# Shaping a nanobody against a DUF3168 domain-containing protein

The target is a DUF3168 domain-containing protein, and the sequence used may be just one domain of it.

Target sequence: MNKLADLSAALDSLEIPWANTAFRNGEEPAPPFICLVAGFSETAYADNSEYVRFMGYDVALYARERDYEREKGIEAALRAAGINYGKAVTFIDAEALVETAYSVAVEED

Starting nanobody (VHH): QLQLVESGGGLVQAGGSMRLSCAASRNIDTDTMGWHRQAPGKQRELVAKIFGRFTQYADSVKGRFTISRDNTKNTVYLQMNSLKVEDTAVYYCAAAEFDDGRQYWGQGTQVTVSS

Co-folded model of the target and the binder:
């Protein structure tokens, strides 16, 4: 079972700037960077038990173009931490950015 | 605890526009905010979400709907243009809170698009 702390530790092992909330106006680093954000969907691994609750998060990589090196790094870190993920790539035309989002579930503390 | 109250729904002709509002009972700067919809007999689906300045849309509404927010008013908006009969649904405002992992939902507002 993985908790938010395990996810945070996996992200700390990367050389990519990351934050666990939205960056404030003008405070975001230059791409690439990662945002860890609360999501709306449970992953396929969510448990329906009242005694064990899972929280859905997205690990969202933002880059000016597809960044396959950083994607491989994130995926390896999640895999090493035993964290299953779904992957989705979105092009954000208004920002000239590519978002690569990894949907994960972690156990509630 | 977070309460969300939607407003702005109603009846609109196909091809028309409508703007939904969602008032939050507290600061939502760090939350992921979204609009979901549920048509009769269908599963609830994400329509749009916003986190910081980043937005995402369901393919079915991309180019027609715009999510935005005003954090000074703790309010999220959904601008819906070029409405289709298929957009008829109850629209729900939702928030995903980072710290507790909980989701908070409004009671919904009905949008009906007539041909």
């Amino acid at each position: 079972m993985n908790k938010l702390a395990d996810l945070s530790a996996a992200l700390d092992s990367l050389e990519i700037p990351w934050a666990n909330t939205a960056f404030r106006n003008g405070e975001e680093p230059a791409p690439p960077f990662i945002c860890l954000v609360a999501g709306f969907s449970e992953t396929a691994y969510a448990d329906n038990s009242e005694y064990v609750r899972f929280m859905g998060y997205d690990v969202a990589l933002y880059a000016r173009e597809r960044d396959y090196e950083r994607e491989k790094g994130i995926e390896a870190a999640l895999r090493a931490a035993g964290i299953n993920y779904g992957k989705a790539v979105t092009f954000i035309d208004a920002e000239a950015l590519v978002e690569t989002a990894y949907s994960v579930a972690v156990e509630e503390d | 605890q977070l309460q969300l109250v939607e407003s702005g729904g109603g009846l609109v002709q196909a091809g028309g526009s409508m703007r939904l509002s969602c008032a939050a009972s507290r600061n939502i700067d760090t939350d992921t905010m979204g609009w979901h919809r549920q048509a009769p007999g269908k599963q609830r689906e994400l329509v749009a979400k916003i986190f910081g300045r980043f937005t995402q849309y369901a393919d079915s509404v991309k180019g027609r709907f715009t999510i935005s927010r005003d954090n000074t008013k703790n309010t999220v908006y959904l601008q819906m243009n070029s409405l289709k009969v298929e957009d008829t649904a109850v629209y729900y405002c939702a928030a995903a809170e980072f710290d507790d992992g909980r989701q908070y939902w409004g009671q919904g507002t009905q949008v009906t698009v007539s041909s």

The site consists mostly of strands and loops. It offers nonpolar surface at target residues such as Phe33, Val37, Phe40 and Tyr57, and negative charges at others such as Glu28, Asp58 and Glu95. The nanobody meets it with all three binding loops, CDR1 to CDR3, and part of its framework.

All structures and outcomes here come from computation rather than measurement. Every substitution is in the binder, and numbering runs sequentially along each chain instead of following an antibody scheme.

## 1. What happens with valine in place of Phe51 and tryptophan in place of Ala96?

The mutant is predicted to bind worse than the starting design, which is kept. Phe51 in CDR2 lies against the target's Thr21, Ala22, Cys35 and Val37, and Ala96 in CDR3 against its Ala38 and Phe40. The mutant cannot be placed reliably. Tryptophan may be too bulky here, but its effect cannot be separated from valine's.

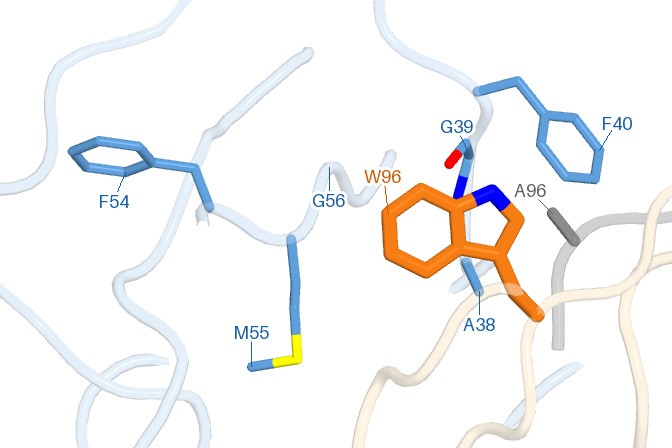
Tryptophan (orange) in place of Ala96 (gray), with target residues including Ala38, Gly39 and Phe40 in blue. These views use one predicted model apiece and draw its polar contacts as dashes; some don't hold up in repeat predictions, and the text doesn't count them.

## 2. What does arginine in place of Ala94 do?

It is predicted to improve binding, and this mutant becomes the best design so far. Ala94 in CDR3 touches the target's Phe40. Arginine keeps that contact and adds a salt bridge to the target's Glu42, so its long, positively tipped chain probably suits both neighbors. Elsewhere, binder Lys49 gains contact with Phe40, while binder Phe51 loses much of its packing.

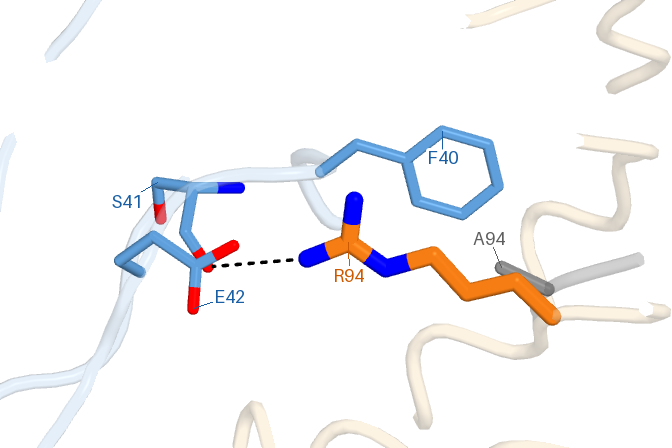
Arginine in place of Ala94, with target Phe40, Ser41 and Glu42.

## 3. How do valine in place of Asp99 and leucine in place of Gln103 fare?

Together they are predicted to impair binding severely, and neither is kept. In CDR3, Asp99 only grazes the target's Leu4, Met55 and Tyr57, while Gln103 hydrogen-bonds to its Gly39 backbone. Leucine's side chain cannot form that bond, but with no dependable model of the complex the cause stays open.

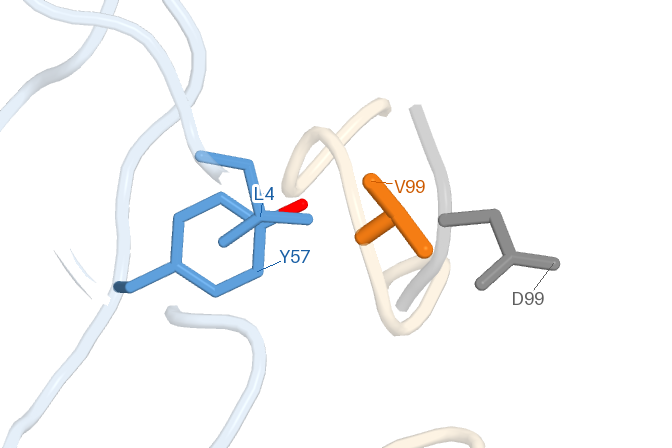
Valine in place of Asp99, overlaid on the earlier pose with target Leu4 and Tyr57.

## 4. What follows from serine in place of Thr30?

This substitution is predicted to be harmful, so threonine stays. The backbone of Thr30 in CDR1 hydrogen-bonds to the target's Thr21, whereas serine touches Thr21 without that bond. Threonine's extra methyl group may help position the loop in this design.

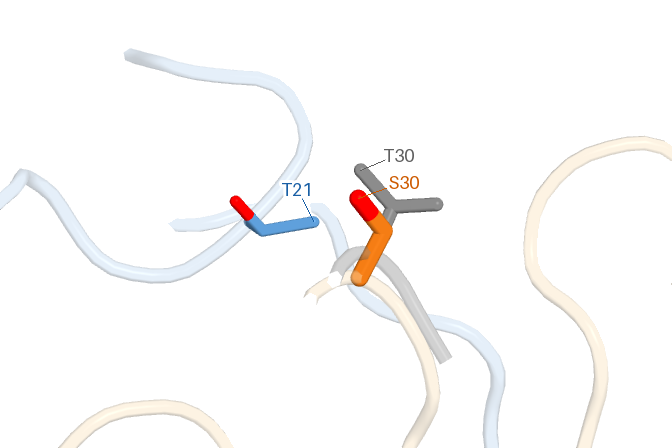
Serine in place of Thr30, beside target Thr21.

## 5. What about methionine in place of Gly34, leucine in place of Phe54 and methionine in place of Glu97?

The mutant is predicted to bind far worse and is dropped. Phe54 in CDR2 nestles against the target's Phe33, Tyr62 and Leu97, while Gly34 and Glu97 only brush its Phe40 and Ala38, respectively. No convincing binding arrangement emerges. Lost aromatic packing and crowding at position 34 are both plausible causes.

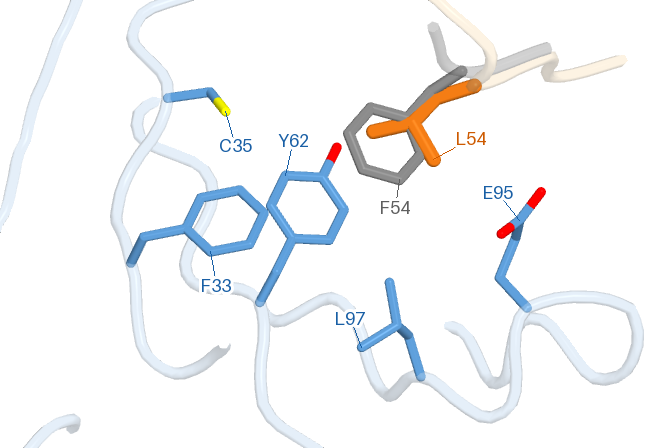
Leucine in place of Phe54, with target residues including Phe33, Tyr62 and Leu97.

## 6. What comes of phenylalanine in place of Gly52, tryptophan in place of Phe98 and valine in place of Asp99?

The combination is predicted to be very harmful and is discarded. Phe98 in CDR3 rests on the target's Asn20, Leu36 and Tyr57, with a backbone hydrogen bond to Tyr57. Binder Gly52 and Asp99 make only glancing contacts. The larger rings may not fit, though the mutant's position is too uncertain to tell.

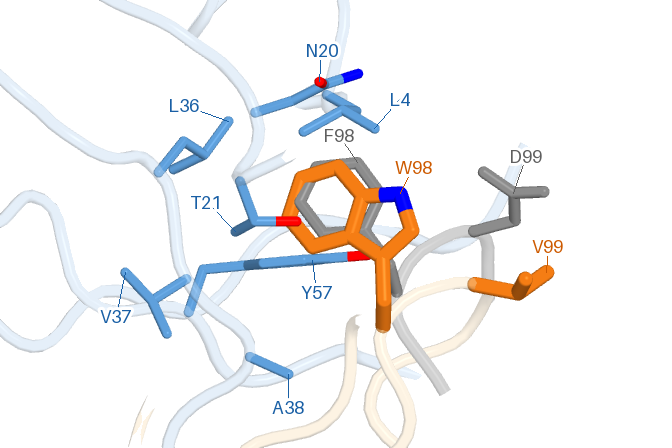
Tryptophan in place of Phe98 and valine in place of Asp99, near target Asn20, Leu36 and Tyr57.

## 7. What happens with leucine in place of Phe54 and tyrosine in place of Gln103?

This pair is predicted to impair binding greatly, leaving the best design so far unchanged. It removes both the ring lying against the target's Phe33, Tyr62 and Leu97 and the amide bonded to its Gly39 backbone. Either loss could matter, and no trustworthy pose shows what the replacements do.

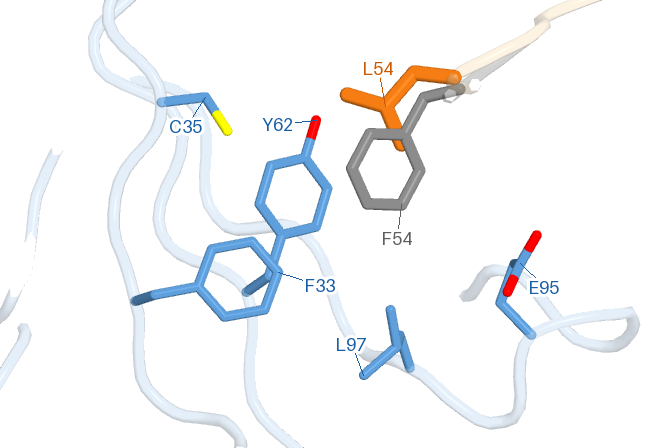
Leucine in place of Phe54, overlaid on the earlier pose near target Phe33, Tyr62 and Leu97.

## 8. How do glutamine in place of Lys49, lysine in place of Gly52 and glutamate in place of Asp99 fare?

The mutant is predicted to bind much worse and is set aside. Lys49 in CDR2 leans on the target's Phe40, Gly52 skims its Thr21 and Ala22, and Asp99 hardly engages it. The new complex cannot be modelled with confidence. A long lysine may crowd position 52, but no substitution is tested alone.

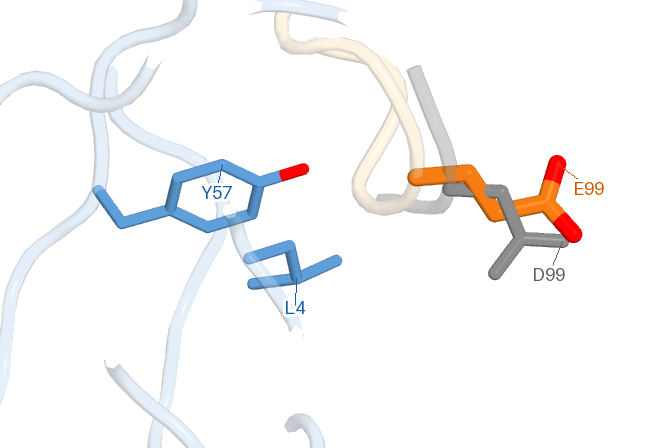
Glutamate in place of Asp99, overlaid on the earlier pose with target Leu4 and Tyr57.

## 9. What does threonine in place of Asp100 do?

It is predicted to impair binding sharply, so aspartate stays. Asp100 in CDR3 makes a backbone hydrogen bond to the target's Arg53, and the mutant has no reliable placement. Threonine could offer the same backbone bond, so that contact does not explain the result.

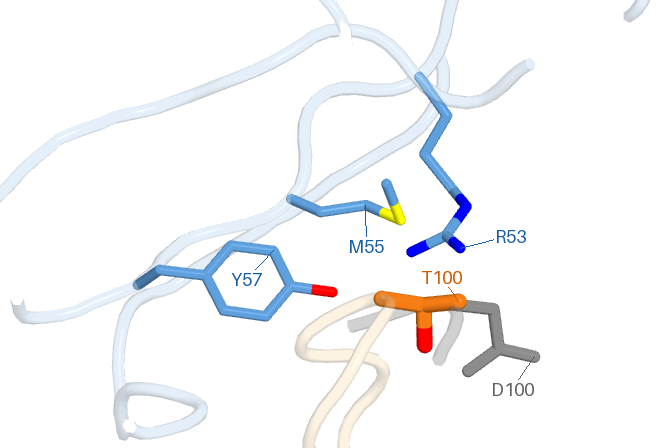
Threonine in place of Asp100, overlaid on the earlier pose with target Arg53, Met55 and Tyr57.

## 10. What about serine in place of Gly52 and asparagine in place of both Gln56 and Gln103?

The set is predicted to be helpful, and all three join Arg94 in the best design so far. Gln56 in CDR2 scarcely reaches the target's Glu99, whereas the shorter Asn56 hydrogen-bonds to its Thr90. Asn103 preserves the bond to the target's Gly39 backbone, and Ser52 just brushes its Ala22.

Binder Phe51 also regains contact with target Thr21 and Ala22, while binder Thr30 trades its bond to Thr21 for packing. A closer CDR2 fit may contribute, but the credit belongs to the whole set.

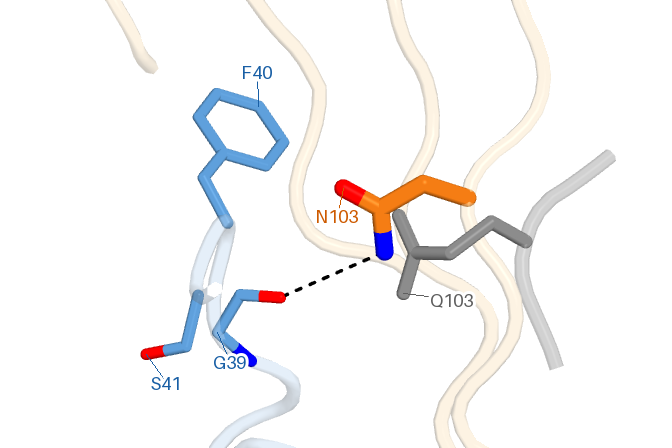
Asparagine in place of Gln103, with target Gly39, Phe40 and Ser41.

## 11. How does serine in place of Thr30 fare in this design?

The mutant is predicted to bind worse and is not kept. Both side chains touch the target's Thr21, but binder Lys49 loses its salt bridge to target Asp58, and binder Asn56 its bond to target Thr90. The cost may therefore be indirect, arising from how CDR2 sits.

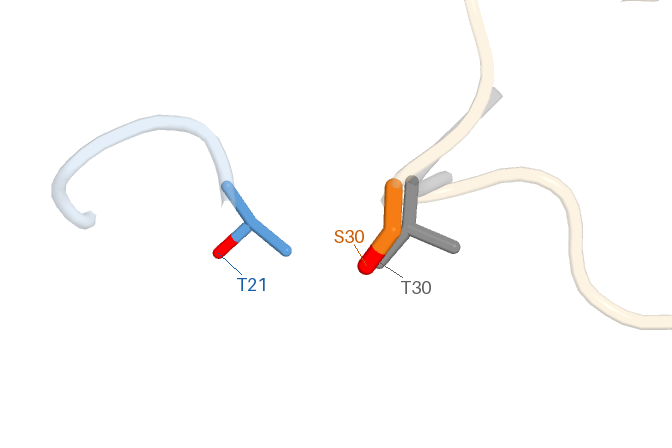
Serine in place of Thr30, next to target Thr21.

## 12. What follows from proline in place of Phe98?

Proline is predicted to impair binding, so phenylalanine stays. Phe98 spreads across the target's Asn20, Thr21, Leu36, Val37, Ala38 and Tyr57. Proline retains only the Thr21 contact and the backbone bond to Tyr57. Its small ring probably covers too little of this patch, despite new contacts from binder Gly101 and Arg102.

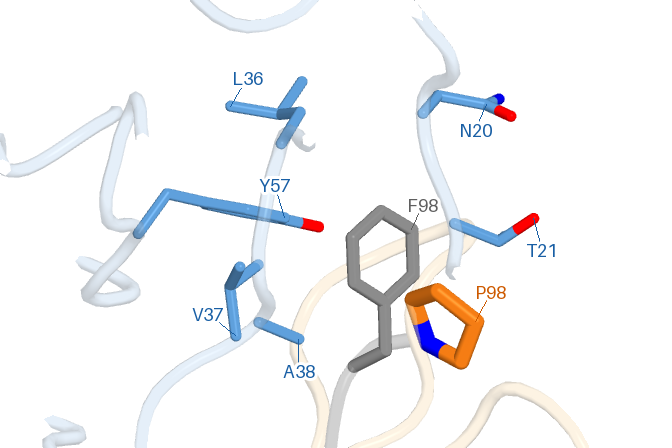
Proline in place of Phe98, with target residues including Thr21, Leu36 and Tyr57.

## 13. What comes of glutamate in place of Asp99, threonine in place of Asp100 and lysine in place of Arg102?

These CDR3 substitutions are predicted to be harmful together and are dropped. Position 99 remains peripheral, while Thr100 loses the backbone bond to the target's Arg53. Arg102 lies against that same arginine despite their like charges, whereas Lys102 merely grazes target Tyr45. Binder Asn56 also lets go of target Thr90, so several losses may add up.

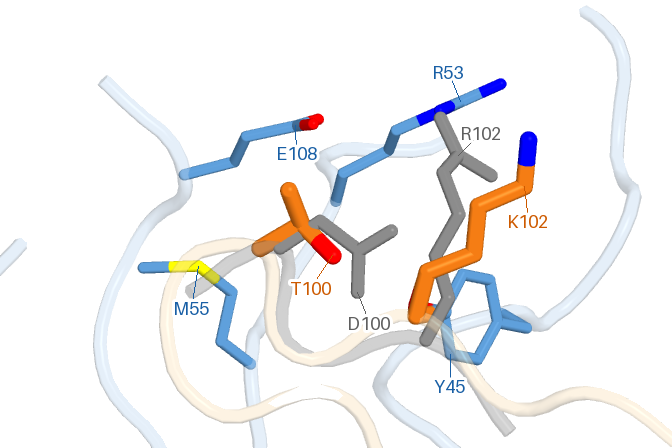
Lysine in place of Arg102 and threonine in place of Asp100, with target Tyr45, Arg53, Met55 and Glu108.

## 14. What happens with just threonine in place of Asp100 and lysine in place of Arg102?

This mutant is also predicted to bind worse than the best design so far, which stands. Thr100 keeps the backbone bond to the target's Arg53 this time, so losing that bond cannot explain both results. The shared losses, Arg102's packing and binder Asn56's bond to target Thr90, are likelier causes.

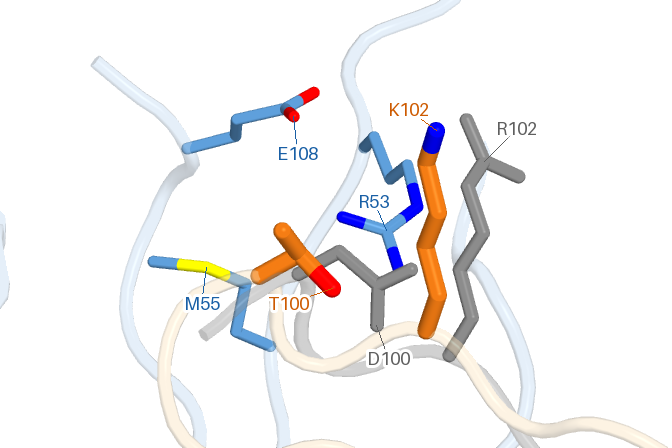
Threonine in place of Asp100 and lysine in place of Arg102, with target Arg53, Met55 and Glu108.

## 15. How do serine in place of Thr30 and alanine in place of Phe51 fare?

The pair is predicted to improve binding, and both are carried forward. Phe51 covers the target's Thr21, Ala22, Cys35 and Val37, whereas alanine meets only Val37, and Ser30 eases away from Thr21. In exchange, binder Ser52 hydrogen-bonds to the Thr21 backbone and binder Thr32 settles against target Ala38, although some other contacts lapse.

Less bulk may let CDR2 approach the target's backbone. Ser30 alone is predicted to be harmful in earlier designs, which points to Ala51 or the pairing, but Ala51 is not tested by itself.

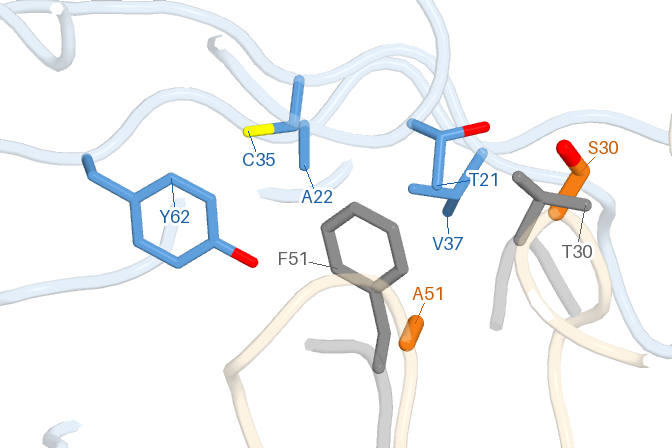
Alanine in place of Phe51 and serine in place of Thr30, near target Thr21, Ala22, Cys35 and Val37.

## 16. What does proline in place of Phe98 do in this design?

Here it is predicted to be very harmful, and it is rejected. The packing against the target's Asn20, Leu36, Val37 and Tyr57 disappears, as does the backbone bond to Tyr57. The binder shifts, and its Ala51 and Ser52 lose their hold on target Val37 and Thr21. This suggests that Phe98 helps anchor the whole pose.

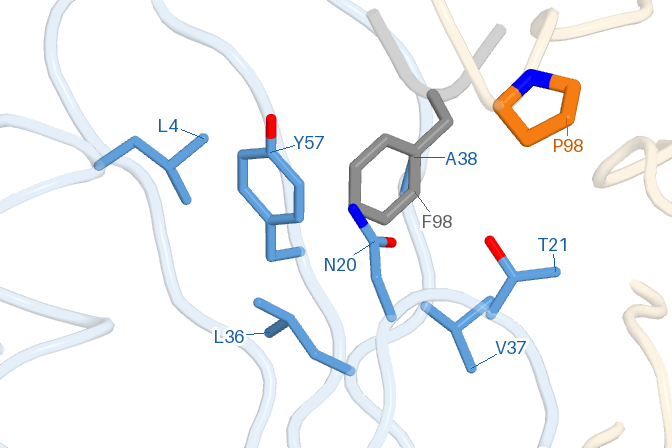
Proline in place of Phe98, near target Asn20, Leu36, Val37 and Tyr57.

## 17. What follows from methionine in place of Gly34?

The mutant is predicted to bind far worse, so glycine stays. Gly34 in CDR1 lies just within reach of the target's Phe40, and methionine yields no credible pose. A long side chain probably intrudes on the space that Phe40 occupies.

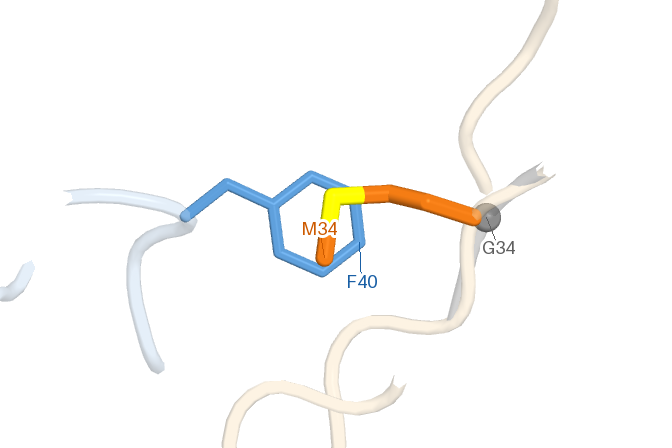
Methionine in place of Gly34, overlaid on the earlier pose with target Phe40.

## 18. What happens with alanine in place of Arg94?

This reversal is predicted to impair binding strongly, and arginine is retained. Alanine still touches the target's Phe40 but loses the hydrogen bond to its backbone and the salt bridge to target Glu42. CDR2 contacts rearrange too, suggesting that arginine's polar tip helps hold the binder in register.

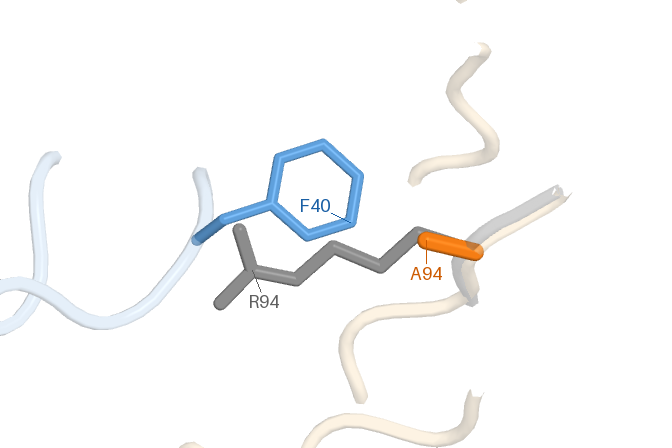
Alanine in place of Arg94 beside target Phe40, with the earlier binder overlaid on the new pose.

## The final design and what this target wants

The best design overall is mutant 15, predicted to bind far better than the start, with a confidently modelled interface. Its new residues are Ser30, Ala51, Ser52, Asn56, Arg94 and Asn103.

Final sequence: QLQLVESGGGLVQAGGSMRLSCAASRNIDSDTMGWHRQAPGKQRELVAKIASRFTNYADSVKGRFTISRDNTKNTVYLQMNSLKVEDTAVYYCRAAEFDDGRNYWGQGTQVTVSS

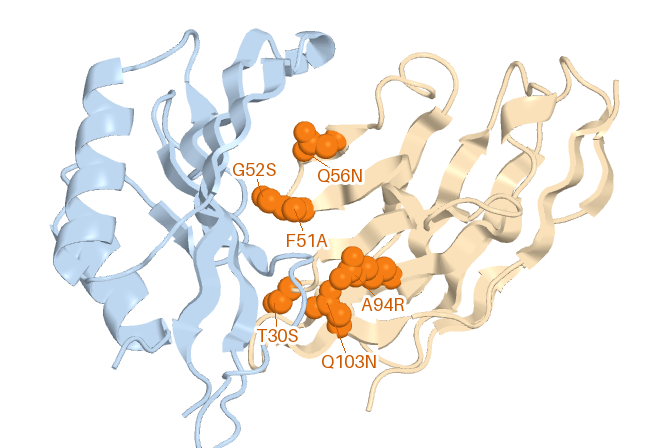
The final complex, with the target pale blue, the binder pale orange and side chains that differ from the start as orange spheres.

The predictions favor a binder that surrounds the target's Phe40 without crowding it. Binder Thr32, His36, Leu46, Lys49, Arg94 and Ala96 line that ring, and glycine at 34 appears to leave it room. Positive side chains suit the site's acids: binder Arg94 pairs with target Glu42, binder Lys49 with target Asp58, and binder Arg53 with target Glu28 and Glu95. Of these, only Arg94 is tested alone.

They also favor phenylalanine at binder position 98, against target Leu36, Val37 and Tyr57, and probably at 54, against target Phe33, Tyr62, Ile92 and Leu97. Grouped substitutions support alanine at 51 beside serine at 52, together with serine at 30, and short amides at 56 and 103. In the final model, Asn56 hydrogen-bonds to target Glu99.

The predictions argue against methionine at 34, alanine at 94, proline at 98, threonine at 100 and serine at 30 on its own. Less certainly, since these occur only in combinations, they disfavor bulky residues at 52 or 96, leucine at 54 and lysine at 102.